# Tuning a minibinder against a bacterial proteophosphoglycan

The starting design is a helical minibinder of 90 residues that rests mainly through its first and fourth helices on a proteophosphoglycan from Alphaproteobacteria.

Target sequence, possibly one domain of the protein: MAEERRSDMPSQDLDFNGDHPGDCGDLGISIDRQGRWFYHGTPINRKEMVCLFASVMHRAPDGGYLLITPGEMGRIEVEDVPFLAVEMFACGSGRDRVISFRTNMDEMVTVDAEHPLRIETGDGTGEPSPYVMVRNGLEARLTRSVYYDLVSQGWEEERGDEKVYGLWSSGIFFPLGRLDLSD

Starting binder: GKREIYVKLANMLLEMAIEIKKYGDLKYLDIYSKEFFENAEKVKNKKLAEKFKEIVDNADKFTPEEVAEKLELLLMKMLIHNVMLQDDSN

Predicted starting complex, target first:
Amino acid sequence: MAEERRSDMPSQDLDFNGDHPGDCGDLGISIDRQGRWFYHGTPINRKEMVCLFASVMHRAPDGGYLLITPGEMGRIEVEDVPFLAVEMFACGSGRDRVISFRTNMDEMVTVDAEHPLRIETGDGTGEPSPYVMVRNGLEARLTRSVYYDLVSQGWEEERGDEKVYGLWSSGIFFPLGRLDLSD
Amino acid sequence: GKREIYVKLANMLLEMAIEIKKYGDLKYLDIYSKEFFENAEKVKNKKLAEKFKEIVDNADKFTPEEVAEKLELLLMKMLIHNVMLQDDSN
């Protein structure tokens, strides 16, 4: 079976448990709101280890999260989303702007049709929660400082009698909704 | 107990993979191999020892990067199988 990484290794050597396919249940791995990883309640402090796990993470159809390797899979617990967007980059201007983020796993994502920004406005009592699609249903939440940097790159566009605050990236306008800088 | 030894085994796989990728040679595979087998024997996990031996015995057929990737996959399968929770004090 081809993994995310192409290799010349025989596929049967990558399937250590051909007689035990499938679901290993809850792996005891969790990710909290601050992007910290835990293995059975103990912090995983080795970034290389968490990056390795992130490389095989998938969003399950039921909305949960799985780690999947050849012939095996297991469920992990994610409090909000698995990643954080910790740094923002912008180039170009106006409608030619391109916005990118670096995640806490050092993955780079460019905001475009495949990696949209999404603003979640909870049940009407809290601040908006900004997210970006990283890949295949796996999102990153923007840290507060990155969110404020994003909003500072924003722009009003008129739509009939209304003004919509948002920003362009990759030829697409992404509304941000209410500007949280109404001081 | 067995859990502490499994943590040590996992860290050895990670360290080997990191150092092999960093230096582009297999010296760290040789450096850690004896200790890995000794600790795998302490937890009586023959399947883990067999999988590691396959990597070592076939390492000359692969690039250092490919060997490091095999070590990373073995590490992930250890944690996915929850072997570190199977602290059977048999």

Binder helix 4 lays L75, M76, L79 and I80 across a largely hydrophobic surface that includes target L27, Y39, M49, L52 and F53, while its K77 and H81 make polar contacts with target E72. On helix 1, binder L14, E15 and I18 meet the patch formed by target R46, E48 and M49.

All structures and effects on binding here are computed by a structure prediction model, and none is measured. Each mutant is built on the current lead, the best design so far, and compared with it.

## 1. N11->Q

Binder N11, on helix 1, only grazes target R46 and M49. Glutamine keeps its amide and adds one carbon.

The mutant ranks lower and is dropped. It has no reliable pose, so contacts cannot explain the loss.

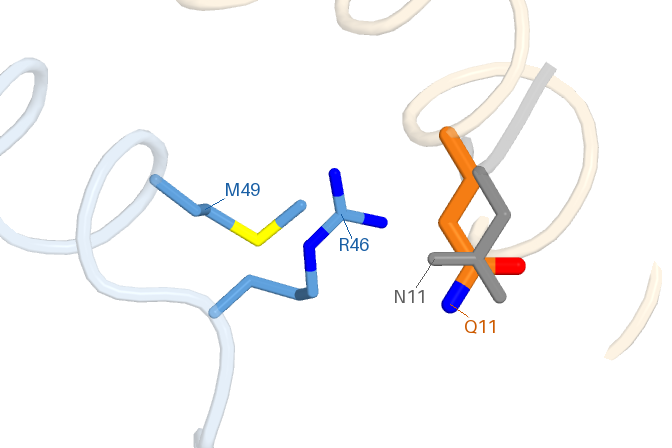
N11->Q near target R46 and M49, with the old side chain in gray, the new one in orange and target residues in blue. Dashes in these pictures mark polar contacts in a single prediction; a bond that most other predictions lack is treated as absent in the text.

## 2. M76->R + I80->L

On helix 4, binder M76 nestles among target L52, F53, V56 and T69, while binder I80 meets target C24 and L27.

The modelled interface deteriorates sharply, and the binder's placement becomes uncertain. Burying arginine's charge in a hydrophobic patch is the likelier cause, though the mutations are not separated.

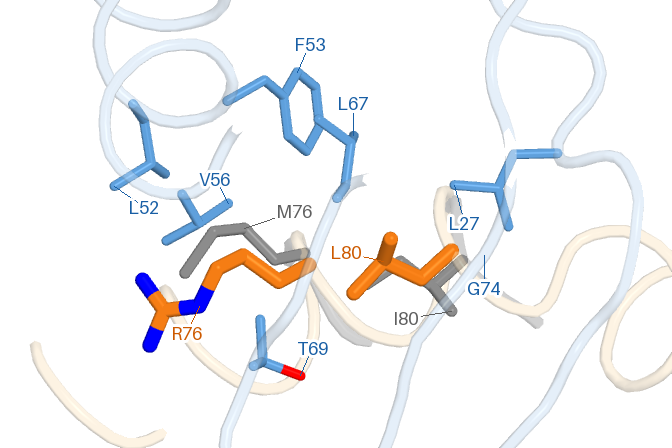
M76->R + I80->L among target residues including L27, L52, F53, V56 and T69.

## 3. E15->Q + E72->W

Binder E15 forms a salt bridge with target R46. The binder's own E72, on helix 4, lies against target L52.

The predicted loss is large, and no dependable pose emerges. Glutamine gives up the charge behind the salt bridge, and tryptophan may be too bulky for its site; either could be responsible.

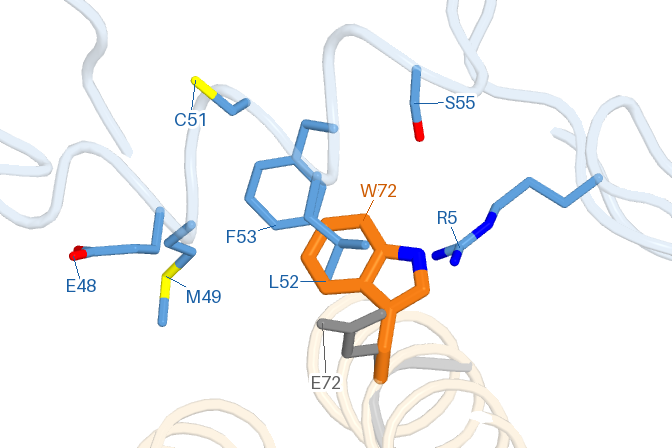
E72->W, laid onto the earlier design's pose, near target residues including E48, M49, L52 and S55.

## 4. L73->P

Binder L73 sits within helix 4 and touches target T69.

This mutant ranks far lower and cannot be placed with confidence. Proline lacks the backbone NH needed for helical hydrogen bonding, so it probably distorts the helix carrying most of the interface.

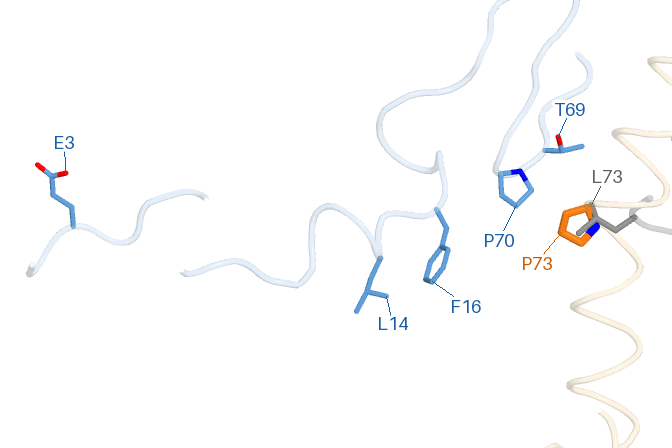
L73->P near target residues including F16, T69 and P70.

## 5. E15->D + N82->G

Binder E15 pairs with target R46. Binder N82, in the loop after helix 4, brushes target L27, Y39 and H40.

The modelled interface improves greatly, and this mutant becomes the current lead. Binder D15 keeps the salt bridge, G82 only skims target Y39, and the pose shifts, with binder K51 losing its packing against target F16. A shorter acid and a more flexible loop may let the helices settle better, but neither mutation can be credited alone.

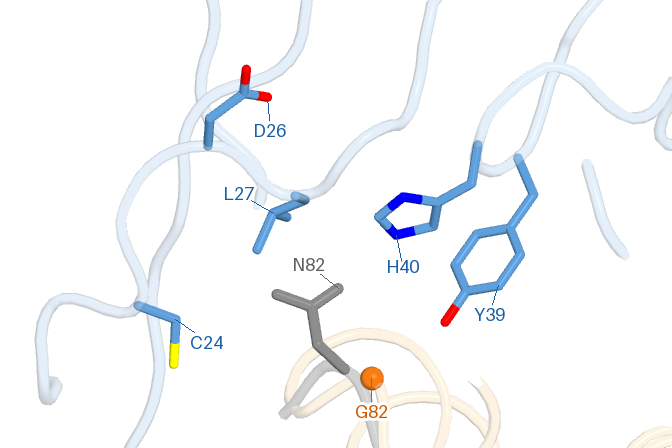
N82->G beside target C24, D26, L27, Y39 and H40.

## 6. N11->D + L14->E

In the current lead, binder N11 hydrogen-bonds to target R46. One helical turn along, binder L14 rests on target R46, E48 and M49.

A large predicted loss follows, with no trustworthy pose. Although acids might seem suited to target R46, a glutamate at binder position 14 sacrifices hydrophobic packing and may repel target E48.

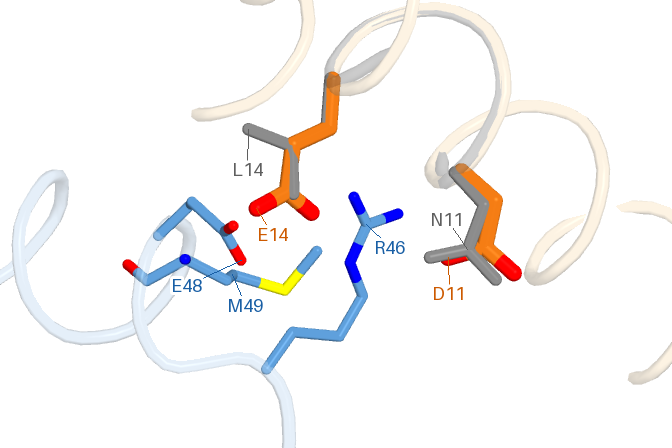
N11->D + L14->E, laid onto the earlier design's pose, with target R46, E48 and M49.

## 7. I80->V

Binder I80 contacts C24 and L27 in a target loop. Valine is similarly branched but one carbon smaller.

The mutant ranks far lower. The pose shifts, and V80 lies against target T69, E72 and M73 instead. New contacts appear with target F16 and H40, but binder M76 loses target F53, and binder L79 loses its backbone hydrogen bond to target Y39. Bulk at position 80 may help keep helix 4 seated.

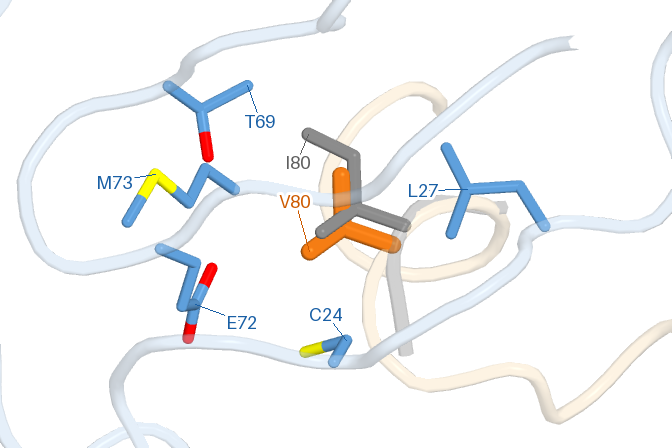
I80->V, with the old binder laid onto the new pose, among target C24, L27, T69, E72 and M73.

## 8. L79->I

Binder L79, on helix 4, presses against target Y39 and F53 and makes a backbone hydrogen bond to that tyrosine.

The ranking is essentially unchanged, so the current lead stays. I79 preserves these contacts, suggesting that the site tolerates either branching pattern. Elsewhere, binder L74 and H81 pick up target F16 and H20 respectively, while binder L85 loses target Y39.

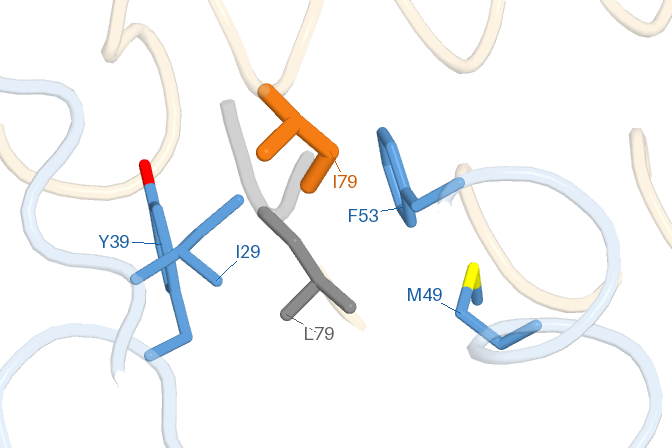
L79->I with target I29, Y39, M49 and F53.

## 9. E72->L + L79->F

Binder E72 leans on target L52, and binder L79 on the rings of target Y39 and F53.

The pair brings a predicted gain and is carried forward. Binder L72 still meets target L52, now as a nonpolar partner. Binder F79 retains the leucine's contacts and also reaches target M49. Both mutations plausibly suit this hydrophobic surface, though their separate shares are unknown.

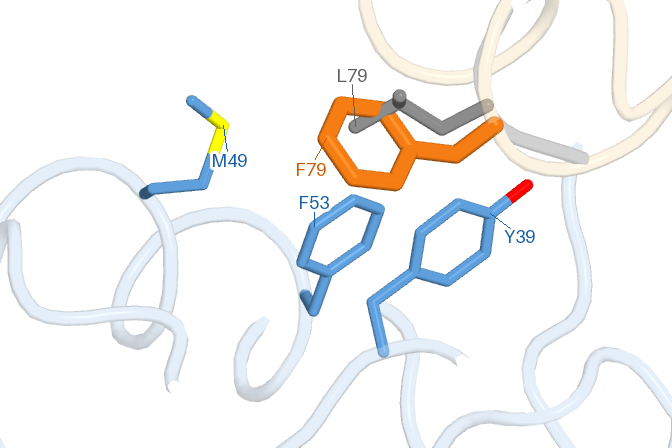
L79->F, with the old binder laid onto the new pose, against target Y39, M49 and F53.

## 10. I18->Y + F79->A

Binder I18, on helix 1, touches target E48, while binder F79 spans target Y39, M49 and F53.

The modelled interface deteriorates severely. Binder Y18 still touches target E48. Binder A79 keeps the backbone hydrogen bond but packs only against target F53. The space vacated by the ring is the likely problem, although the tyrosine may contribute.

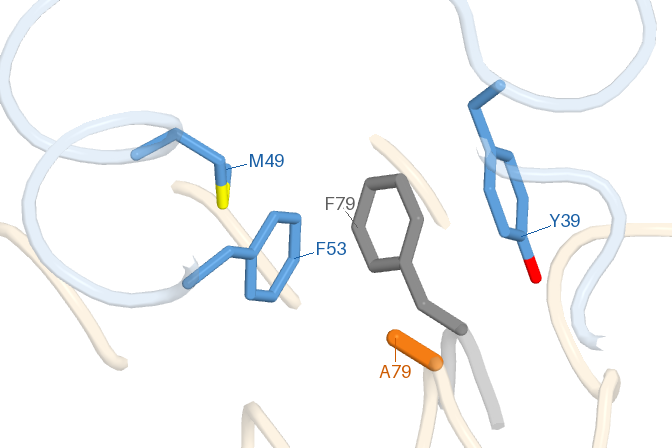
F79->A facing target Y39, M49 and F53.

## 11. L14->I + F79->H

Both binder residues contact target M49, with L14 also covering target R46 and E48, and F79 target Y39 and F53.

This combination ranks far lower, and its pose is unresolved. Histidine brings polarity to a hydrophobic site, while isoleucine branches nearer the backbone and favors helices less than leucine. Either could matter.

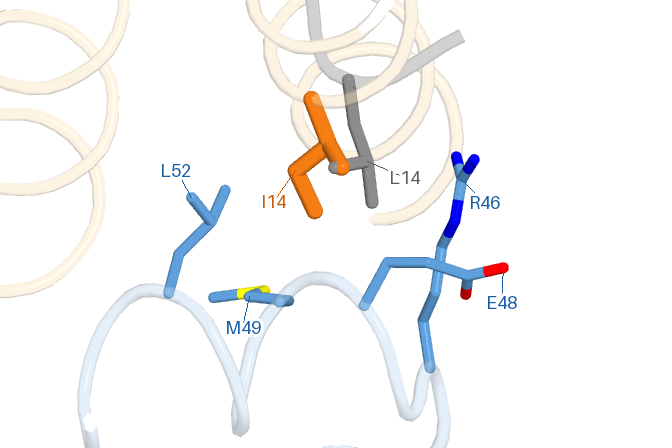
L14->I beside target R46, E48, M49 and L52.

## 12. L75->Q + Q86->M

Binder L75, on helix 4, lies against target L52. Binder Q86, on helix 5, has no consistent contact with the target.

The result is a large predicted loss. Binder Q75 makes only glancing contact with target M49 and L52, and binder M86 finds no lasting partner. Lost hydrophobic packing at position 75 is therefore the more plausible cause.

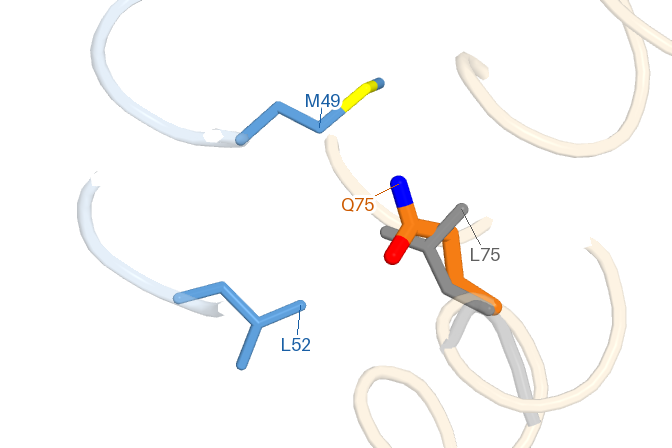
L75->Q, with the old binder laid onto the new pose, near target M49 and L52.

## 13. I80->F

In the current lead, binder I80 touches target C24, L27 and T69. Phenylalanine is larger and flatter.

The modelled interface improves, making this the new current lead. F80 keeps those partners and adds target L67, E72 and M73. This single mutation earns the credit, probably because its ring fills the space between the target's loop and strands.

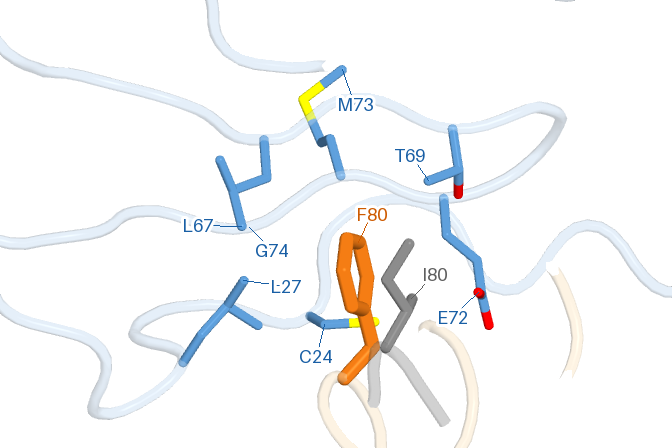
I80->F among target C24, L27, L67, T69, E72, M73 and G74.

## 14. E54->W + I55->L

Binder E54 and I55 sit on helix 3, and neither engages the target steadily.

The mutant ranks about level with the current lead and is not kept. Binder W54 reaches target P10, while binder L55 stays unengaged. Binder K51 and L73 gain contacts with target D13 and T69 respectively, but these additions seem to count for little.

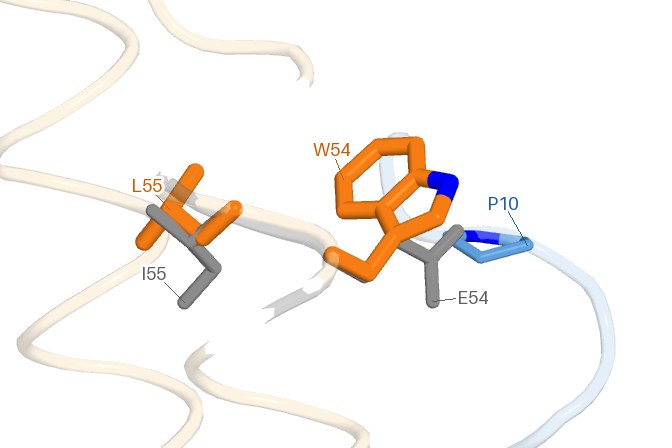
E54->W + I55->L, with the old binder laid onto the new pose, alongside target P10.

## 15. K77->G + F80->L

Binder K77 lies along target E72 and forms a salt bridge with it. Binder F80 contacts target C24, L27, L67, T69, E72 and M73.

The mutant ranks lower and is set aside. Binder G77 scarcely reaches target E72, and binder L80 retains only target L27, E72 and M73. The missing salt bridge, reduced packing and glycine's tendency to loosen helices could each contribute.

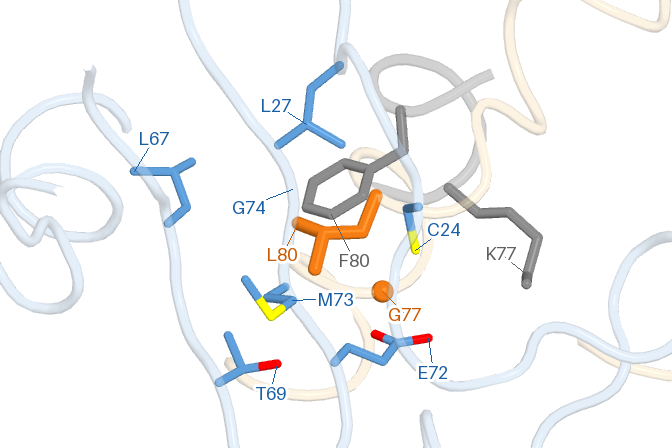
K77->G + F80->L with target residues including C24, L27, L67, T69, E72 and M73.

## The resulting design

Mutant 13 is the best overall and ranks far higher than the start, with a confidently predicted interface. It carries E15->D + E72->L + L79->F + I80->F + N82->G.

Final binder: GKREIYVKLANMLLDMAIEIKKYGDLKYLDIYSKEFFENAEKVKNKKLAEKFKEIVDNADKFTPEEVAEKLLLLLMKMFFHGVMLQDDSN

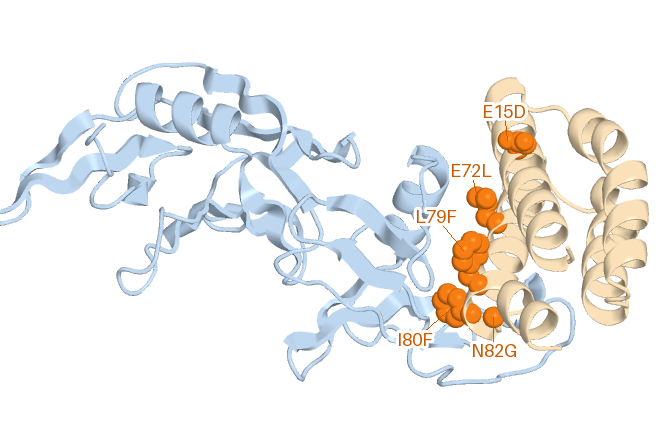
The whole final complex, with the target in pale blue, the binder in pale orange and side chains that differ from the start as orange spheres.

## What this target wants from a binder

The predictions favor a hydrophobic face on binder helix 4, with L72, L75 and M76 gathered around target L52. Position 79 suits a sizeable nonpolar side chain against target Y39 and F53, with phenylalanine in the best design. At position 80, phenylalanine ranks above isoleucine, and valine falls far below isoleucine.

Around that core, the favored designs keep binder L14 against target M49, binder N11 and D15 paired with target R46, and binder K77 and H81 paired with target E72. Glycine at binder position 82 is favored together with D15.

The predictions argue against proline within helix 4 and small side chains at position 80. With less certainty, because the evidence comes from paired mutations, they also discourage alanine at position 79 and charged or polar residues at binder positions 14, 75, 76 and 79.